Reading a minibinder interface on an archaeal dephospho-CoA kinase

The target is an archaeal GTP-dependent dephospho-CoA kinase, an enzyme of coenzyme A synthesis. Its site comprises an exposed strand, a neighbouring helix and nearby loops.

Target sequence: MLILPESLREEVRKPFGALVTREGFQKALQGAARPLITVGDQCAFDIISAGSPPEMLIFDFKIKRVEIHVDMKKALAPHAKNAFVVLSGAGQISDSLVEAVEKMLGEGKGAVFVVGEDDLSSLLVMAKSGRGTLIYGQPDQGAVFVPLGGGEIRKKAQGFLDRMEKA

Starting binder, 80 residues: MKSLGERFLEAFKKAMEEIKQKNKEKLEAYEKMLDFLEFMDDEPITLRSLGLTFEIESPEENEELRKKILEELKKAKEEQ

Predicted structure:
């Protein structure tokens, strides 16, 4: 299990790619290379509602640690029929989360439902995926679009993972 | 032979022990699992965790599992 040191929290929260607002969202989505991988409930819901469901999603039924509305749960649930269910806490990456993300990426499709807090899965996706686009929410600011497979993105994300404490 | 609900709860409790830091997190874990299962009750579900697979093939199995999880949630609330 990996634990994020307090000293890294601010660095990890900085966007890893282009921060896109609602006005730019449709254009950014049209330009994003597939597979689409979403982390977070709001961006998954927005992309599904736009008619471009992601091949892979990681979600936990929360936005900013608040339970999402029933309508959003109803929209997300059909995409989780064959989900990995993992437990991971705030500021943590459990071993089961690593295994689930690796398997989903290897299969190229599916879902991971996180019981607990899902605030670090984007690092795993950036470090471990060789292609596609990661889309994750930046609360109150928009969605971040990260082209995957670039050496700099993988090194940066792996660098944060290497600086996490092992428990 | 253990039922689906018993096998799932054993695996789920073991996973919670690995991340157990506060009783609040345990309560939230049970609540999230209930929510997830409630929105999936119309269809078969395959849950995969730590190399284990749990197939919930009917609404009756889903309801049985939710009842067992609700019992565990009530127990955890009483321990606070």
């Amino acid at each position: 299990m990996l634990i994020l040191p307090e000293s890294l929290r601010e660095e990890v929260r900085k966007p890893f790619g282009a921060l896109v607002t609602r006005e730019g969202f449709q254009k950014a989505l049209q330009g994003a290379a597939r597979p689409l991988i979403t982390v977070g409930d709001q961006c998954a819901f927005d992309i599904i509602s736009a008619g471009s469901p992601p091949e892979m999603l990681i979600f936990d039924f929360k936005i900013k640690r608040v339970e999402i509305h029933v309508d959003m749960k109803k929209a997300l649930a059909p995409h989780a029929k064959n989900a990995f269910v993992v437990l991971s806490g705030a500021g943590q990456i459990s071993d089961s989360l690593v295994e689930a993300v690796e398997k989903m990426l290897g299969e190229g499709k599916g879902a991971v439902f996180v019981v607990g807090e899902d605030d670090l899965s984007s690092l795993l996706v950036m470090a471990k995926s060789g292609r596609g686009t990661l889309i994750y929410g930046q609360p109150d600011q928009g969605a971040v679009f990260v082209p995957l497979g670039g050496g700099e993105i993988r090194k940066k994300a792996q660098g944060f993972l290497d600086r996490m404490e092992k428990a | 032979m253990k039922s689906l609900g018993e096998r799932f709860l054993e695996a789920f409790k073991k996973a919670m022990e690995e991340i157990k830091q506060k009783n609040k997190e345990k309560l939230e874990a049970y609540e999230k699992m209930l929510d997830f299962l409630e929105f999936m009750d119309d269809e078969p579900i395959t849950l995969r965790s730590l190399g284990l697979t749990f197939e919930i093939e009917s609404p009756e199995e889903n309801e049985e599992l939710r009842k067992k999880i609700l019992e565990e949630l009530k127990k955890a609330k009483e321990e606070q």

The binder's first helix lies against target Leu87, and its second covers the surface around target Phe61, Ala77 and Phe113. Binder residues 45 to 49 form a strand that runs alongside target Lys81 to Val85.

All structures here are computed, and so is every verdict on whether binding rises, falls or holds steady. Each mutant is made from the best design so far, the current lead, and compared with it. Changes always refer to the binder.

1. What happens with Asp35Glu and Phe39Tyr together? Asp35 forms a salt bridge with target Lys73 and sits near the like-charged Glu67, while Phe39 rests on target Val70, Lys73 and Lys74. Predicted binding is greatly reduced, and the starting design remains the lead. The mutant cannot be placed reliably on the target. Both changes lengthen a side chain, so crowding against the target helix is plausible, though either could be responsible.

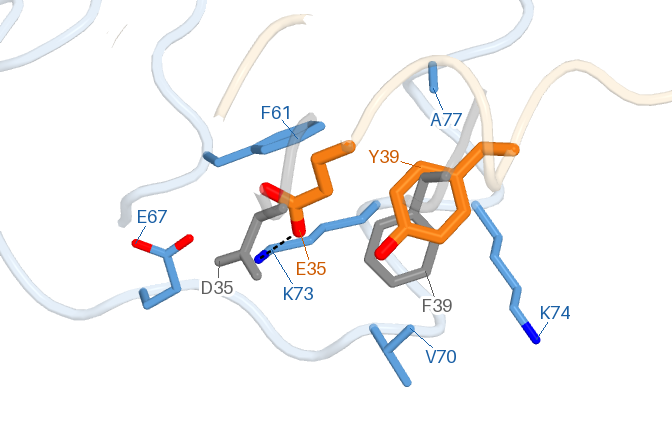
Phe39Tyr and Asp35Glu near target Glu67, Val70, Lys73 and Lys74, with old side chains in gray, new ones in orange and target residues in blue. Dashes in these pictures mark polar contacts in a single prediction; only those that persist from model to model count as bonds in the text.

2. How does the pair Glu28Asp and Phe36His fare? Glu28 lies near another acid, target Glu117, and Phe36 nestles among target Phe61, Ala80 and Phe113. This mutant ranks far lower, with no dependable bound structure, and is dropped. A smaller, more polar ring probably suits that hydrophobic pocket poorly, although Asp28 may contribute.

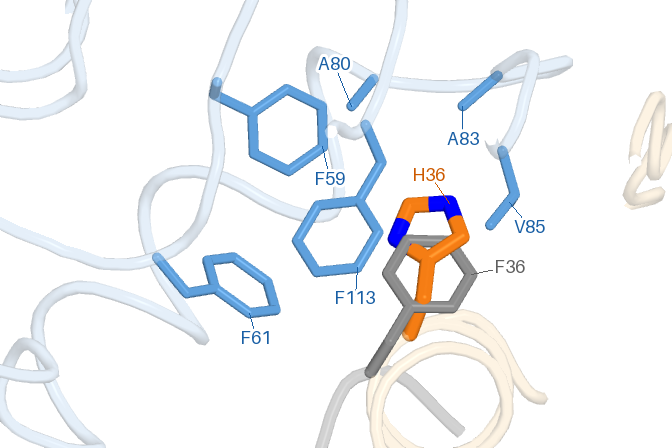
Phe36His among target Phe59, Phe61, Ala80 and Phe113.

3. What of Phe12Met with Glu18His, both in the first helix? Phe12 touches target Leu87 and Val115, whereas Glu18 only grazes target Met1. Predicted binding is essentially unchanged, so the lead stands. Neither new residue keeps a steady contact with the target, which suggests that the Phe12 contacts are dispensable.

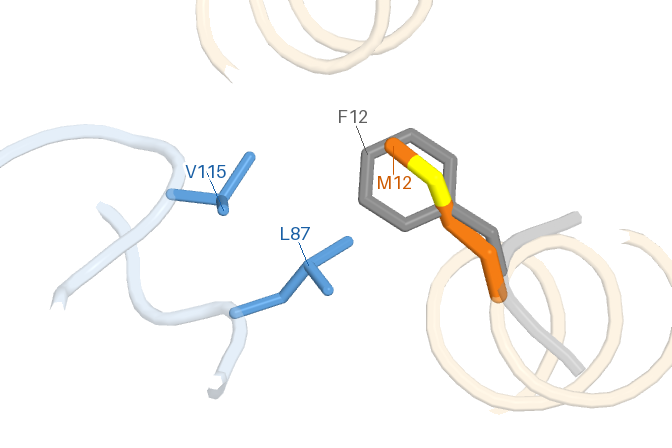
Phe12Met beside target Leu87 and Val115.

4. What follows from Arg48Gln and Gly51Leu? Arg48 pairs its backbone with target Ala83 and Val85, lies on Phe84 and forms a salt bridge with Glu107. Gly51, in a loop, just brushes target Glu99. The pair is predicted to be severely damaging and is discarded. No trustworthy complex emerges. Glutamine may cover Phe84 less well, or the loop may need the flexibility of glycine.

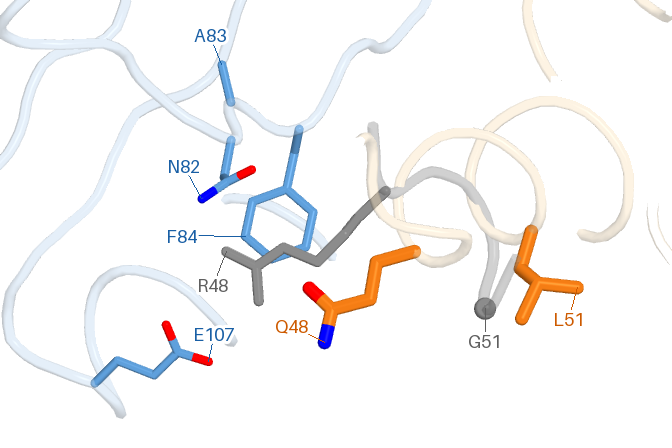
Arg48Gln and Gly51Leu, with target Asn82, Ala83, Phe84 and Glu107.

5. What does Met40His do alone? Met40, in the second helix, leans on target Ala77 and Lys81. The change is predicted to strengthen binding, and this mutant becomes the current lead. His40 keeps those contacts and adds a hydrogen bond to the backbone of Ala77, which the methionine did not make and which likely explains the gain. Elsewhere, binder Arg48 picks up a hydrogen bond to target Asn82, while binder Phe36 loses touch with target Phe61.

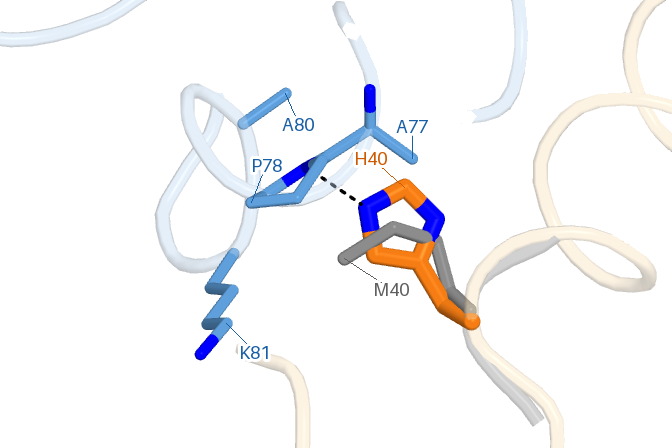
Met40His next to target Ala77, Pro78, Ala80 and Lys81.

6. What is the effect of Ile45Glu? Ile45 opens the binder's strand and lies against target Lys81. The mutant ranks much worse and is set aside, with no convincing binding mode. An acid beside a lysine may look attractive, but lysine also has a long hydrocarbon stem. Isoleucine probably covers that stem, and its branched shape favors a strand more than glutamate does.

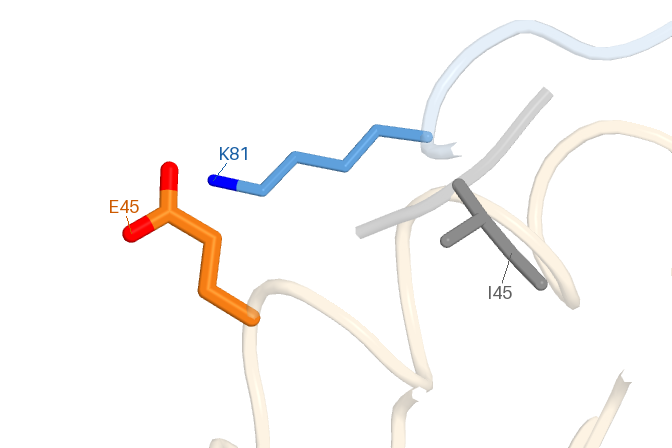
Ile45Glu beside target Lys81, with the mutant overlaid on the lead's pose.

7. How do Phe36Gln and His40Met play out? In the current lead, Phe36 contacts target Ala80 and Phe113, and His40 touches target Lys81 and hydrogen-bonds to Ala77. Predicted binding is sharply reduced, so His40 and Phe36 stay. The binder finds no well-defined position. Since the starting design docks with Met40 and differs from this mutant only at position 36, the polar glutamine in a hydrophobic pocket is the likely main cause.

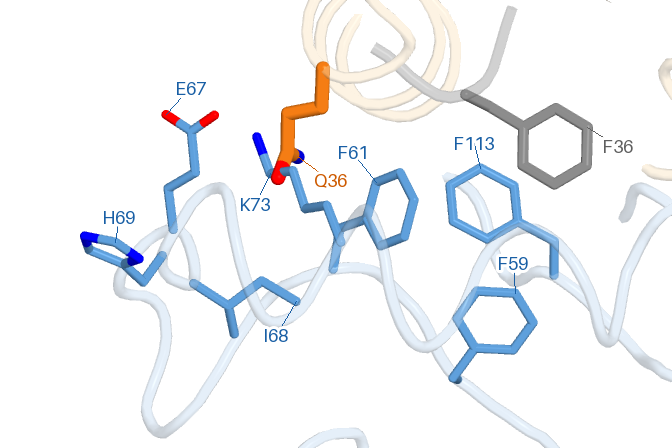
Phe36Gln near target Phe59, Phe61 and Phe113, with the mutant overlaid on the lead's pose.

8. What comes of Ile19Met with Phe39Val? Ile19 touches target Leu87, and Phe39 spans target Val70, Lys73 and Lys74. Together they are predicted to be advantageous, and both pass into the new lead. Met19 reaches target Ser88 as well as Leu87. Val39 gives up Val70 for Ala77 while keeping both lysines, and binder Phe36 regains target Phe61, though the bond from binder Arg48 to Asn82 is lost. A smaller residue may let the helices settle together, but the longer reach of Met19 could equally account for the gain.

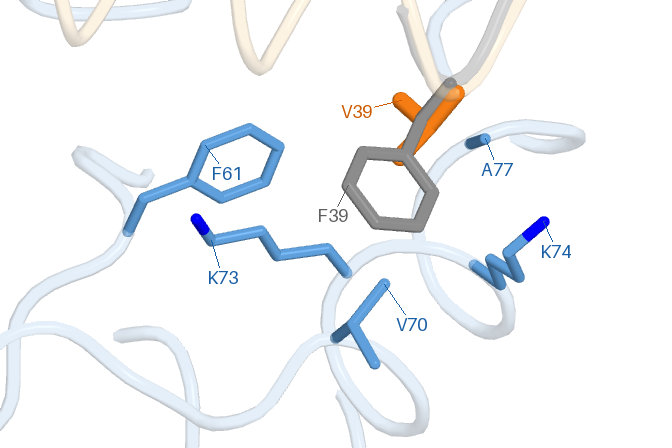
Phe39Val against target Val70, Lys73, Lys74 and Ala77.

9. Where does Lys32Leu leave the design? Lys32 hydrogen-bonds to the backbone of target Asp60, Val114 and Gly116 and touches Phe113 and Val115, but sits near the like-charged Lys62. The change is predicted to be tolerated, with no clear gain, and is not adopted. Leu32 rests on target Phe61 and Lys62, and binder Glu28 now forms a salt bridge with Lys62. These contacts and the relief of repulsion may offset the lost hydrogen bonds.

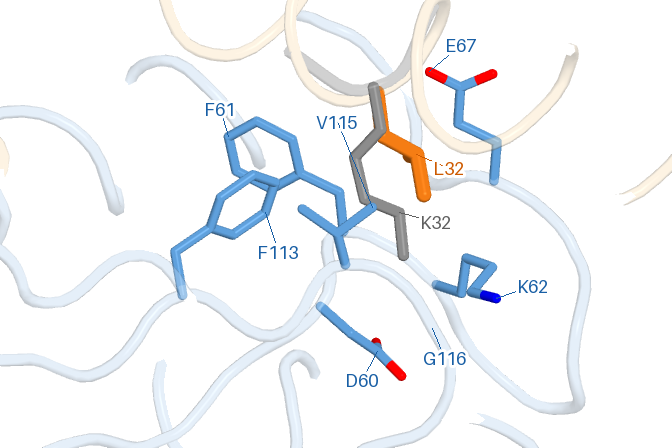
Lys32Leu among target Asp60, Phe61, Lys62, Val115 and Gly116.

10. What about Met16Tyr and Ile45Leu? Met16 sits on target Leu87, and Ile45 on target Lys81. The mutant ranks far below the current lead and goes no further. Both new residues keep the same partners, and only small shifts appear elsewhere, such as binder Lys32 leaving target Val115. The contacts do not explain so large a drop. Tyrosine's bulk or leucine's weaker preference for strands might matter.

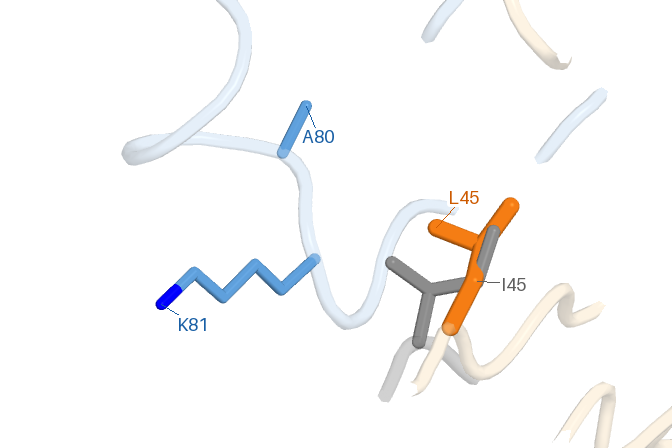
Ile45Leu beside target Ala80 and Lys81.

11. What difference does the added hydroxyl of Phe36Tyr make? Phe36 is now surrounded by target Phe59, Phe61, Ala80 and Phe113. The change is predicted to weaken binding, and phenylalanine is retained. Tyr36 keeps Phe59 and Phe113, touches Ala83 and hydrogen-bonds to the backbone of Ala80, but loses Phe61. The new bond apparently does not repay the cost of burying a polar group and altering the ring's fit.

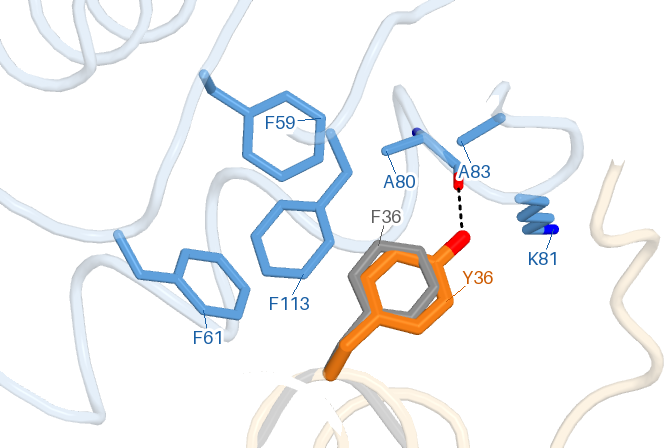
Phe36Tyr among target Phe59, Phe61, Ala80, Ala83 and Phe113.

12. How does the design respond to Met19Thr and Thr46Trp? Met19 covers target Leu87 and Ser88. Thr46 touches target Asn82 and pairs its backbone with Lys81 and Ala83. Predicted binding is reduced, and neither change is kept. Trp46 reproduces the threonine's contacts without adding any, while Thr19 reaches Leu87 but not Ser88. The shorter reach may be the cost, though tryptophan could also suit the strand less well.

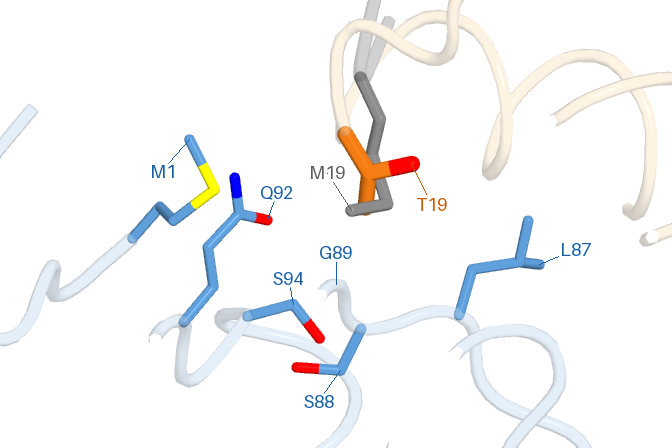
Met19Thr near target Met1, Leu87, Ser88 and Ser94.

13. What results from Phe36Asp with Ile45Gly? Phe36 fills the pocket by target Phe59, Phe61, Ala80 and Phe113, and Ile45 flanks target Lys81. The prediction is a heavy loss of binding, with no credible docked arrangement, so the lead is unchanged. Either change could suffice: aspartate brings a charge to a hydrophobic pocket, and glycine removes a side chain while loosening the strand.

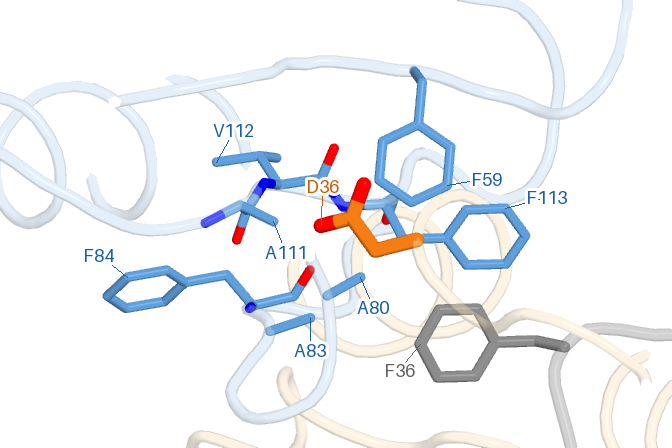
Phe36Asp near target Phe59, Ala80, Ala83 and Phe113, with the mutant overlaid on the lead's pose.

14. What do Glu43Asp and Arg48Ile bring? Glu43 lies along target Lys81 and forms a salt bridge with it. Arg48 pairs with the target strand and contacts target Phe84 and Glu107. This mutant ranks much lower and is not carried forward. Its placement on the target is uncertain. The shorter aspartate may struggle to reach Lys81, or isoleucine may fit poorly over Phe84.

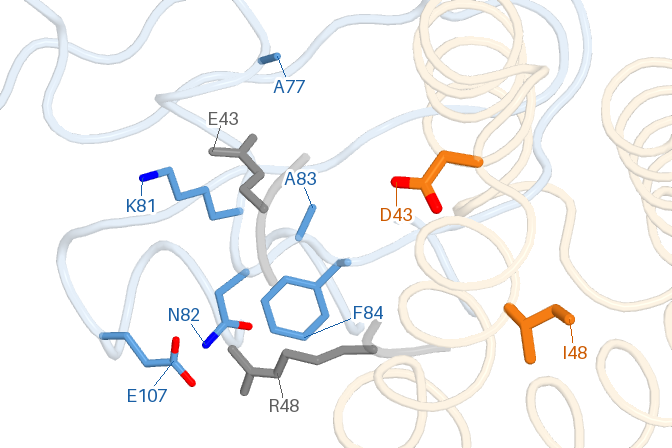
Arg48Ile and Glu43Asp, with target Lys81, Asn82, Phe84 and Glu107, and the mutant overlaid on the lead's pose.

15. How do the neighbouring changes Arg48His and Ser49Met turn out? Arg48 has its strand pairing and its contacts with target Phe84 and Glu107, while Ser49 hydrogen-bonds to the backbone of target Val85. Predicted binding is improved, and the mutant takes the lead. His48 keeps the pairing and Phe84 and hydrogen-bonds to target Asn82, so the lost salt bridge with Glu107 appears dispensable. Met49 rests against Val85, as does binder Met33, and binder Ala15 meets target Leu87. Better hydrophobic cover and the histidine's fit may both help, but their shares cannot be separated.

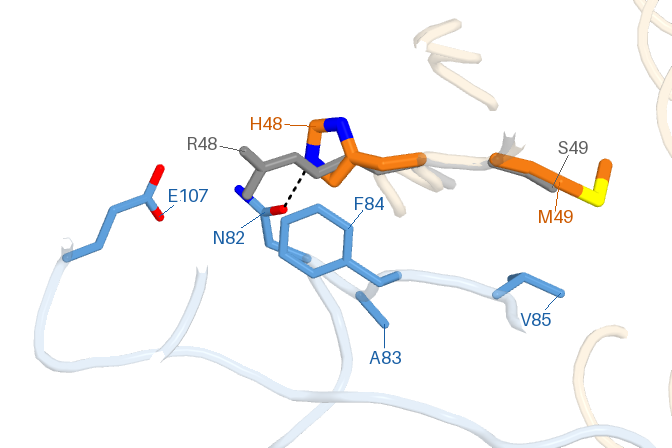
Arg48His and Ser49Met along target Asn82, Phe84 and Val85, with Glu107 also shown.

This last mutant is the best overall. It carries Ile19Met, Phe39Val, Met40His, Arg48His and Ser49Met, ranks far higher than the starting design and has a confidently predicted interface.

Final binder: MKSLGERFLEAFKKAMEEMKQKNKEKLEAYEKMLDFLEVHDDEPITLHMLGLTFEIESPEENEELRKKILEELKKAKEEQ

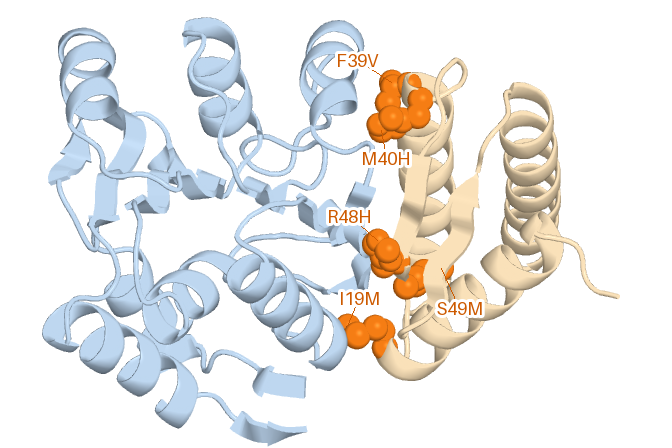
The final complex, with the target in pale blue, the binder in pale orange and the side chains that differ from the start as orange spheres.

For this target, the predictions favor a binder strand paired through positions 46 and 48 with target Lys81, Ala83 and Val85, beside a helix that seats Phe36 among target Phe61, Ala80 and Phe113. They favor isoleucine at 45 against target Lys81, and histidine at 40 to hydrogen-bond with the backbone of target Ala77.

With less certainty, because the changes came in pairs, they favor a small hydrophobic residue at 39, histidine at 48, and methionines at 19 and 49 to cover target Leu87 and Val85. Glu43 is worth keeping for its salt bridge with target Lys81, while positions 12, 18 and 32 appear more forgiving. The main things to avoid are polar or charged groups at 36, even tyrosine's hydroxyl, and replacements for Ile45, since every mutant with either ranks lower.